Target, a universal stress protein from Kurthia: MYKNIIIAMDGSENAKKALDRAVVLAKMNKAKLYIVNIIDTRTWANIEAHNAEKLQQEAEVFSKSLMDSYNEAELADIEDVNIIVEAGSPRTMITHEISRRVNADLIICGASGLSKTARFLLGSVSENIVRTAECDVLVIRHQ

Starting binder, a 63-residue minibinder: METARRITEMFKNGEISDEEFVERLAEAGDRSVELGDFELEHRGDPERLPSIAALYEAIRAER

Structure prediction before any mutation:
Amino acid sequence: MYKNIIIAMDGSENAKKALDRAVVLAKMNKAKLYIVNIIDTRTWANIEAHNAEKLQQEAEVFSKSLMDSYNEAELADIEDVNIIVEAGSPRTMITHEISRRVNADLIICGASGLSKTARFLLGSVSENIVRTAECDVLVIRHQ
Amino acid sequence: METARRITEMFKNGEISDEEFVERLAEAGDRSVELGDFELEHRGDPERLPSIAALYEAIRAER
């Protein structure tokens, strides 16, 4: 049984669909679910005095919107639901820093782009997760 | 050569047990397994094979 599941959020429309699927899977596995949103701060370099406050505000907005989208019954039987919003590089933090911190045994991510053939088109974050994760990776096909 | 797709079909049809499903996936060496509208990229760790079978059951029950 997978016990420590990360769902990697990328802010897209597909991210909510991926989260809905991850919630169902965590519930059926009676797992801890870690909803991870890494805010890429490379564009913040010129506003250093406000970076911590901006991160906190974005984390609060993300967390509230997320929890408002689920009722108590939908989250029942999940051992624990944790929301992690941190600044950094999504490519490395998800597969290494966060994964090791929570002892992840599964990372769920979405495919980016539309696959018109038998192959997924992966975004750069998802592709890196598949290539470098130390645990199993479940890729959700959109559509 | 046996593929993850063929092994998964046998398991869906009840032709092989959970243990056989897990064992054959490991022996096939195929790291990418299609599970409905998901694709699992497993790391080939023998200790994870029971977890893969349980994940497949959870995805099937969702359907």

The site centres on an exposed strand of the target, Asp136 to Arg141, and the neighbouring helix carrying Arg21, Val24, Leu25 and Met28. The starting binder pairs its second strand with that edge through backbone hydrogen bonds. Its third helix lies against the target's helix and reaches target Met1, Tyr2 and Asp105. All structures and binding effects here are computed predictions, not laboratory measurements.

## Step 1: L40I and E62F

If L40I and E62F are made together, binding is predicted to be poorer. In the starting design, binder Leu40 rests on target Leu138, while binder Glu62 touches target Val24 and forms a salt bridge with Arg21. Phenylalanine cannot make that bridge, and isoleucine changes the shape offered to Leu138. The variant has no reliable pose, and either edit could be responsible. Neither is kept.

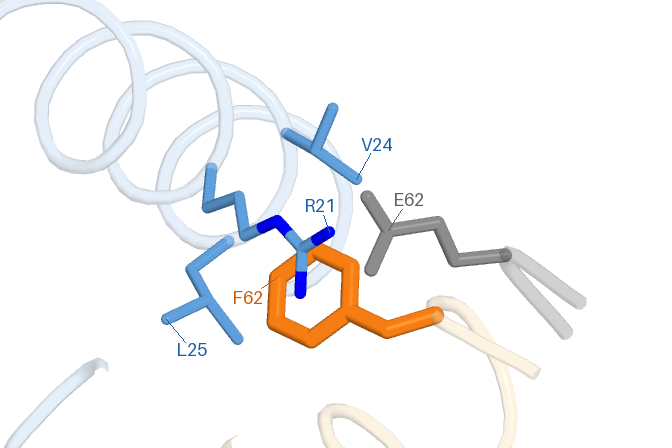
E62F near target Arg21, Val24 and Leu25, with the old side chain in gray, the new one in orange and target residues in blue. Dashes in these pictures mark polar contacts in a single prediction; the text counts only contacts that most of the models share.

## Step 2: E41V

E41V in the binder is predicted to weaken binding. Binder Glu41 pairs its backbone with target Val137 and lays its side chain on Val130. Valine suits strands but has less reach. With no dependable pose for the variant, the cause is unclear, and the starting sequence remains the working design.

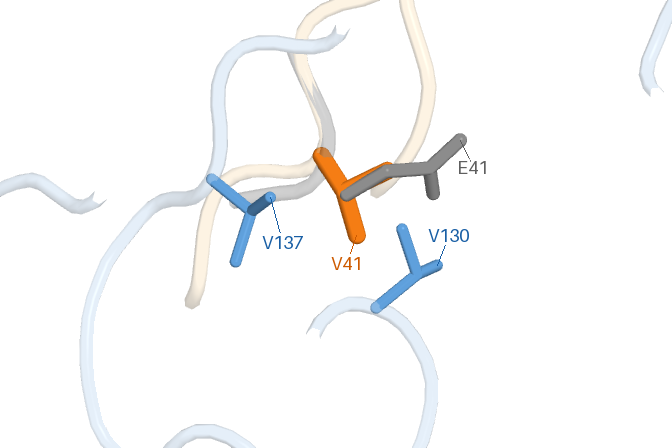
E41V beside target Val130 and Val137.

## Step 3: D37Q

Against the working design, D37Q likely loses on binding. Binder Asp37, in the loop just before the pairing strand, makes a salt bridge with target Arg21 and a backbone hydrogen bond with Arg141. Glutamine is longer and neutral, so the lost charge is a plausible cause, though the variant's placement is too uncertain to confirm it. Asp37 stays.

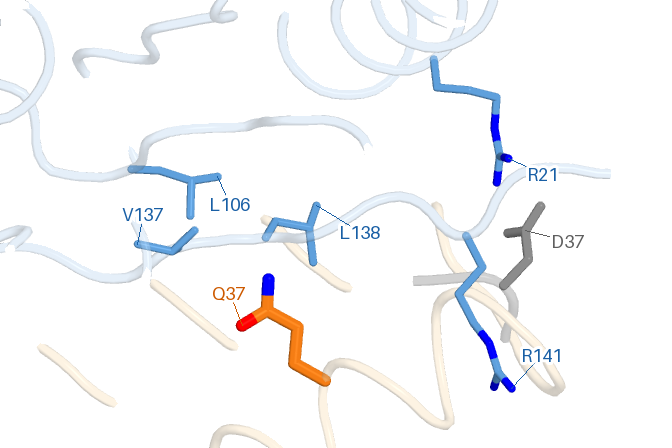
D37Q laid onto the earlier pose, with target Arg21, Leu106, Val137, Leu138 and Arg141.

## Step 4: R48H

With R48H, binding is likely to be much better. Arg48, in the binder's third helix, forms a salt bridge with target Asp105. Histidine gives up the bridge but still touches Asp105, and also packs against target Met1 and Tyr2. A compact ring may fit this corner better than a long, flexible chain.

The effect spreads. Binder Asp37 gains a salt bridge with target Lys17, and binder Leu40 and His42 engage target Asp136. Binder Phe38 leaves target Arg21, while binder Arg43 and Ser51 lose hydrogen bonds to the backbone of target Cys135 and Met1, respectively. R48H enters the working design.

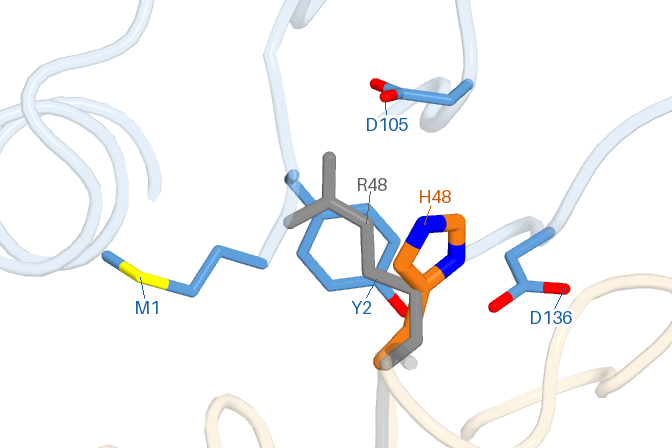
R48H with target Met1, Tyr2, Asp105 and Asp136, the old binder laid onto the new pose.

## Step 5: R43V and L55V

R43V and L55V together are predicted to weaken binding greatly. Binder Arg43 hydrogen-bonds to the backbone of target Val130 and Ala133 and rests on Cys135, while binder Leu55 covers target Val24 and Leu25. Valine has no side-chain hydrogen-bond donors and is shorter than either residue, so both anchors may suffer. No credible pose emerges, the two effects cannot be separated, and both edits are dropped.

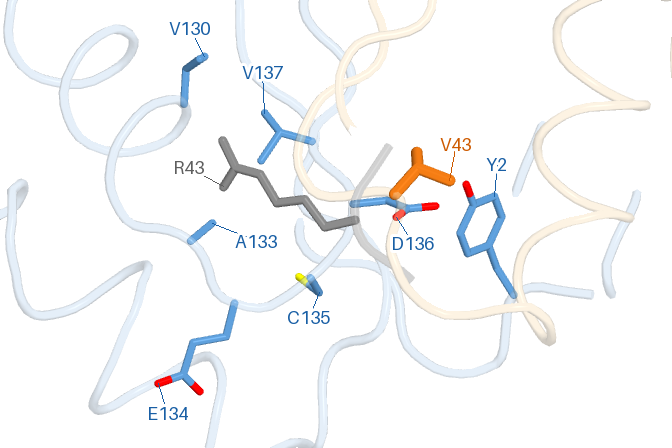
R43V laid onto the earlier pose, with target Tyr2, Val130 and Ala133 through Val137.

## Step 6: E41V and P50L

Compared with the working design, E41V with P50L likely wins on binding. Binder Val41 keeps the backbone pairing with target Val137 but gives up glutamate's contact with Val130. Binder position 50 has no lasting target contact as proline or leucine. Binder Leu40 and His42 also disengage from target Asp136, and binder His48 from Asp105.

These contacts do not explain the gain. Valine may steady the strand, or removing proline may steady the helix. Yet E41V alone fares worse in step 2, before R48H, so its effect may depend on context and neither edit can take the credit. Both are carried forward.

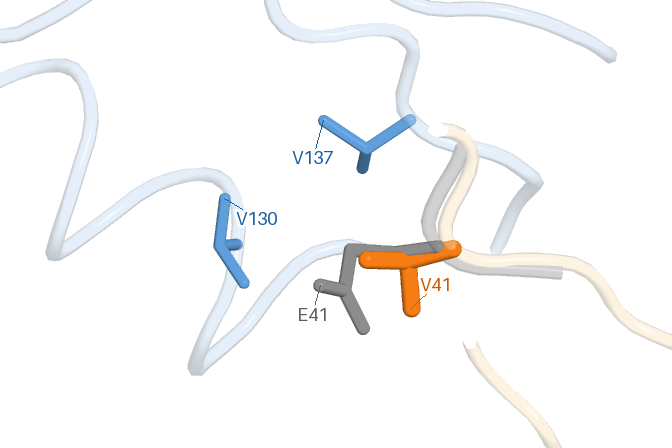
E41V with target Val130 and Val137.

## Step 7: E34P

If E34P is made, predicted binding is comparable. Position 34, in the binder's first strand, holds no steady target contact with either residue. Proline restricts the backbone and removes a charge, apparently with little consequence here. The working design keeps Glu34.

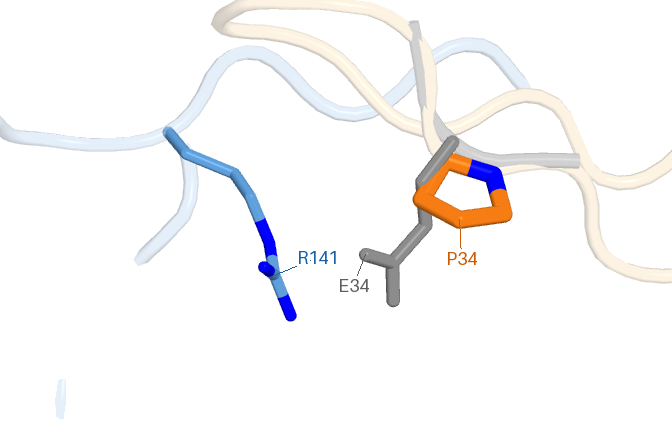
E34P near target Arg141.

## Step 8: L55F

L55F in the binder is predicted to strengthen binding. Leucine touches target Val24 and Leu25, whereas phenylalanine keeps both and extends to Arg21, Met28 and Leu138. Binder Ala58 also settles against target Met28, although binder His48 loses a hydrogen bond to target Asp136. The larger ring probably fills the greasy surface between the target's helix and strand more completely. That would also fit the loss in step 5, where valine is one of the edits. Phe55 joins the working design.

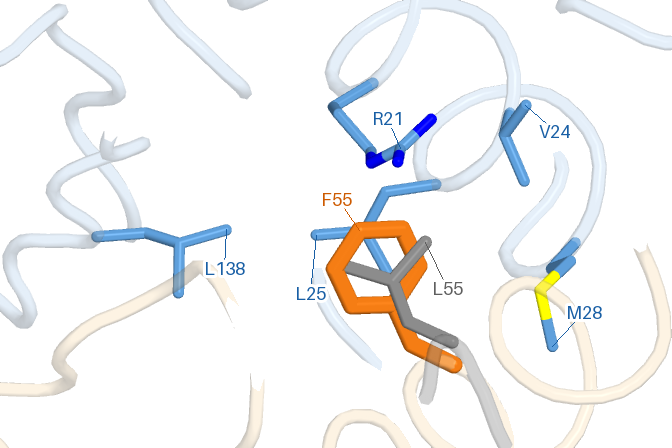
L55F among target Arg21, Val24, Leu25, Met28 and Leu138.

## Step 9: A58V

Against the working design, A58V likely ties on binding. Alanine and valine at this position in the binder's third helix both rest on target Met28. The extra bulk appears tolerated but finds no new partner, and Ala58 is retained.

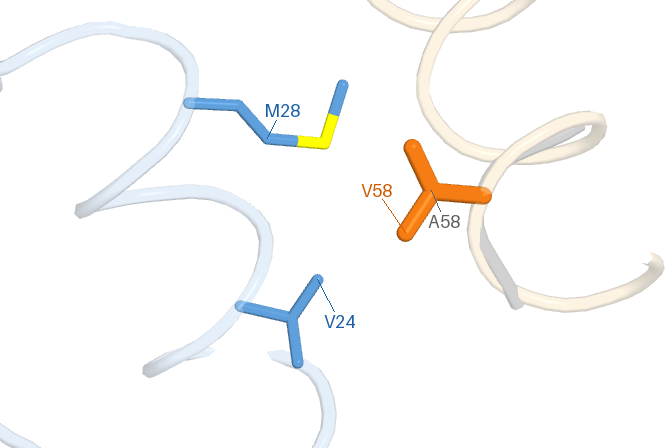
A58V beside target Val24 and Met28.

## Step 10: E62R

With E62R, binding is likely to be about the same. Near the binder's C-terminus, Glu62 now only grazes target Arg21, and arginine only grazes Val24. That a charge reversal matters so little suggests the starting salt bridge is no longer important. The edit is not adopted.

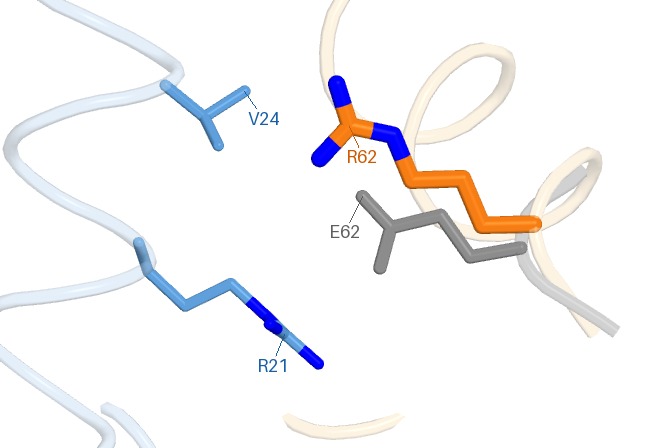
E62R near target Arg21 and Val24.

## Step 11: D45P

D45P in the binder is predicted to weaken binding. Neither residue holds on to the target from this loop between the pairing strand and third helix. Nearby, however, binder Arg43 trades its hydrogen bond to the backbone of target Glu134 for one to Val130 and packs on Ala133, while binder Leu40 picks up target Asp136. Proline may bend the loop into a less favorable shape. Asp45 stays.

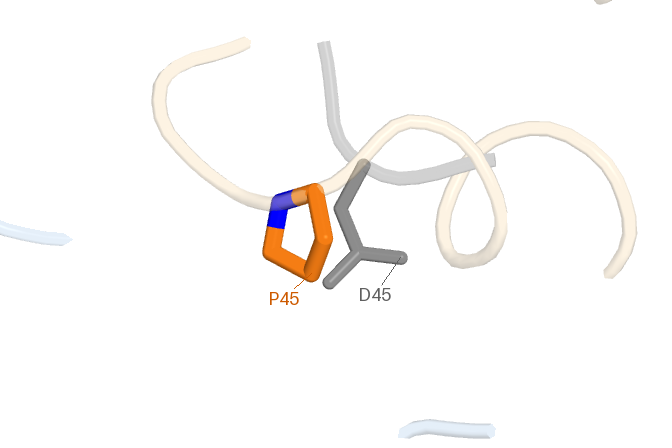
D45P, with no target residue close enough to be drawn.

## Step 12: L40F and V41Q

Set against the working design, L40F with V41Q likely loses on binding. Binder Phe40 touches target Leu138 just as leucine does. Binder Gln41 keeps the backbone pairing with target Val137 and reaches Val130, and binder His48 regains its hydrogen bond to target Asp136. The added contacts leave the loss unexplained; a crowded ring or a less stable strand is possible. Neither edit is kept.

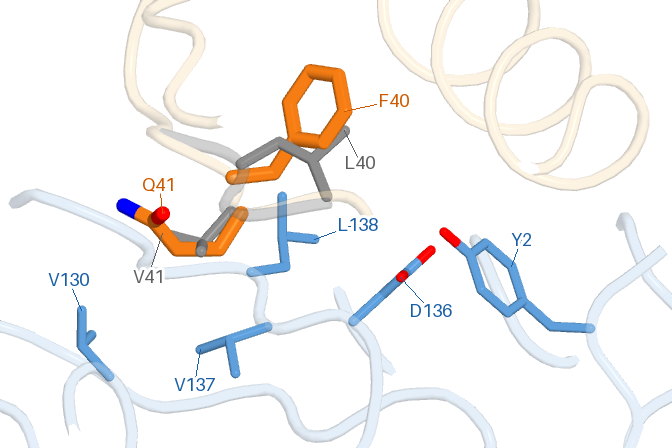
L40F and V41Q with target Tyr2, Val130, Asp136, Val137 and Leu138.

## Step 13: F38H and R43E

If F38H and R43E are made, binding is likely to be far poorer. Binder Phe38 packs against target Leu138 and Ile140. Binder Arg43 hydrogen-bonds to the backbone of target Ala133 and Glu134, lies along Glu134 and Cys135, and bonds through its own backbone to Asp136.

Neither replacement keeps a steady contact, and the binder moves to a different pose. Histidine is more polar than the hydrophobic patch probably wants, and glutamate brings negative charge to an acidic loop while being unable to donate to its carbonyls. Either could drive the loss, and both are discarded.

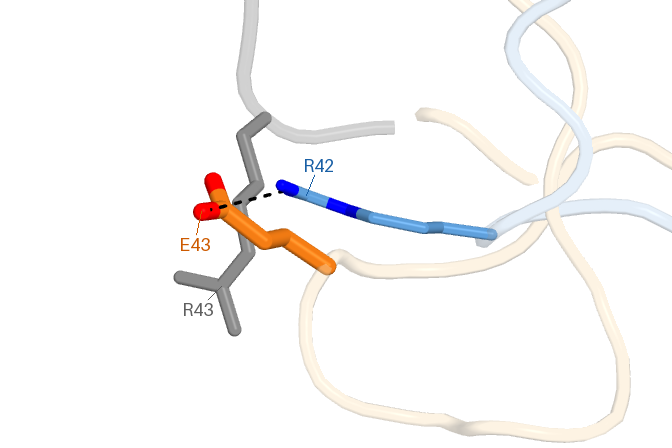
R43E with target Arg42, the old binder laid onto the new pose.

## Step 14: H42Q

H42Q in the binder is predicted to weaken binding. Both residues merely brush target Asp136, but their neighbours change. Binder Arg43 lets go of target Glu134 and bonds to the backbone of Val130, while binder Gly44 gains a backbone hydrogen bond to target Asp136. The resemblance to step 11 suggests that His42 helps position the loop. It remains in the working design.

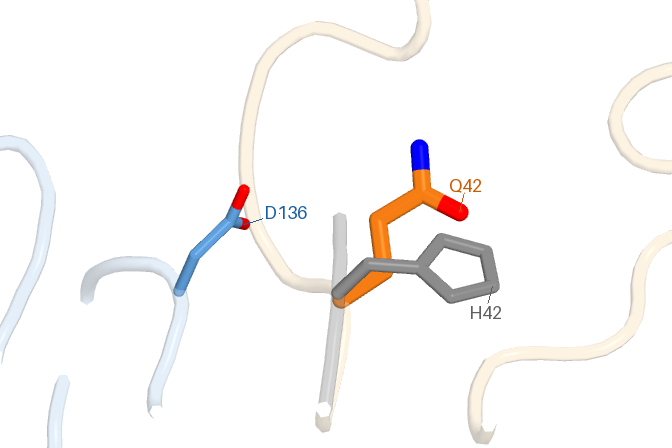
H42Q beside target Asp136.

## Step 15: A58V and R63Q

Against the working design, A58V with R63Q likely loses on binding. Binder Val58 rests on target Met28 as alanine does, and the binder's terminal residue makes no lasting contact in either form. Elsewhere, binder Gly36 and His42 gain hydrogen bonds to target Arg141 and Asp136, respectively, and binder Arg43 again moves from target Glu134 to Val130. Since A58V alone is neutral, suspicion falls on R63Q or the combination, though no local contact explains it. Both are set aside.

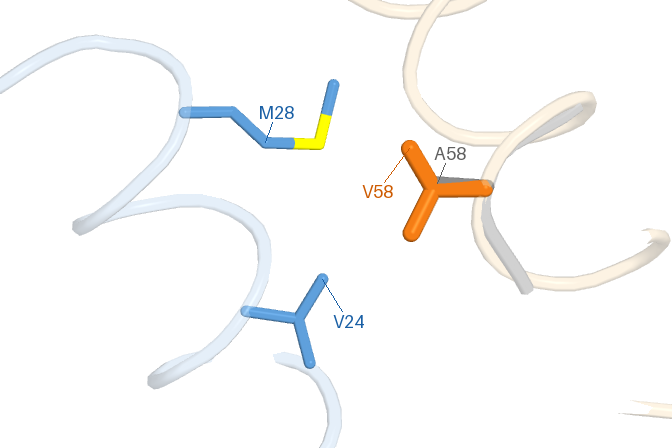
A58V with target Val24 and Met28.

## Step 16: E39Y

If E39Y is made, binding is expected to be comparable. Binder Tyr39 preserves the backbone pairing with target Val139 and adds packing against Val139 and Phe120. Binder Glu34 also reaches target Phe120 and forms a salt bridge with Arg119, but binder Phe38 loses target Ile140. The gains and the loss may cancel, and Glu39 stays.

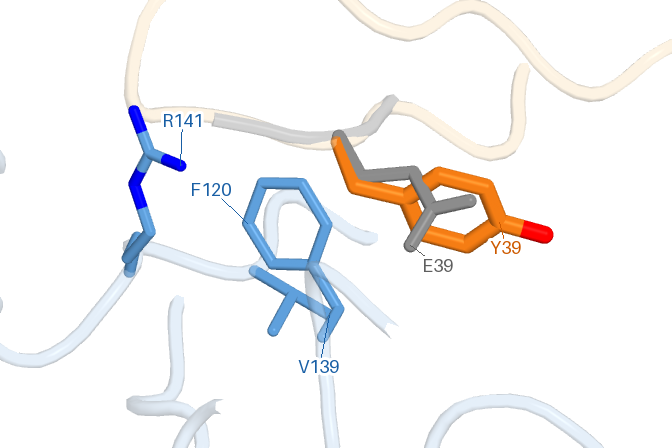
E39Y with target Phe120, Val139 and Arg141.

## Step 17: N13R and H42Q

N13R and H42Q together are predicted to weaken binding. Position 13, in the binder's first helix, has no steady target contact before or after, and binder Gln42 only skims target Asp136. Binder Gly44 and His48 gain hydrogen bonds to Asp136, while binder Arg43 again exchanges target Glu134 for Val130. This largely repeats step 14, so H42Q is probably enough to explain the loss. Neither edit is adopted.

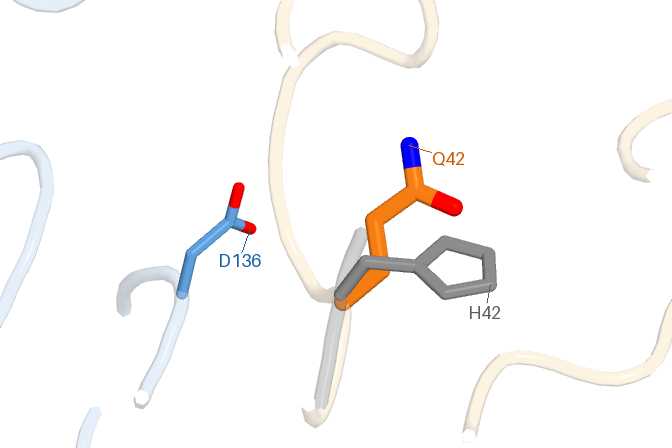
H42Q near target Asp136.

## The resulting design

The best design carries E41V, R48H, P50L and L55F, and is predicted to bind far better than the start, with a confidently modelled interface.

Its sequence: METARRITEMFKNGEISDEEFVERLAEAGDRSVELGDFELVHRGDPEHLLSIAAFYEAIRAER

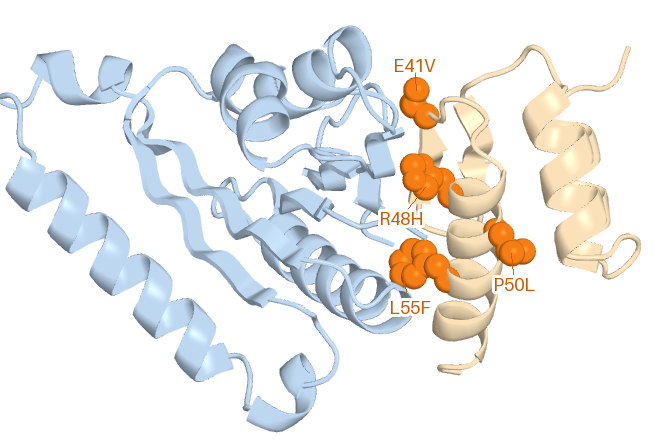
The final complex, with the target pale blue, the binder pale orange and the side chains that differ from the start as orange spheres.

## What this target wants

The predictions favor a binder that extends the target's sheet, with the backbones of binder positions 37, 39 and 41 paired to target Arg141, Val139 and Val137. Along that stretch they favor an acid at 37, facing target Lys17 and Arg21, and hydrophobic Phe38 and Leu40 over target Leu138, with Phe38 also reaching Ile140. A long hydrogen-bond donor, Arg43, holds the backbone of target Ala133 and Glu134.

On the binder's third helix, the clearest predicted gains come from rings: histidine at 48 against target Tyr2 and Asp105, and phenylalanine at 55 across target Arg21, Val24, Leu25, Met28 and Leu138. Binder Ser51, Ile52, Ala58 and Ile59 complete this face. Val41 and Leu50 are supported only as a pair, in the presence of His48.

The predictions disfavor neutralizing binder Asp37 and disturbing the loop at His42 or Asp45. Replacing Arg43, Phe38 or Leu40, or shrinking position 55, also looks risky, though each is tested only alongside another edit. The substitutions tried singly at binder positions 34, 39, 58 and 62 change little, and extra contacts alone do not guarantee better predicted binding.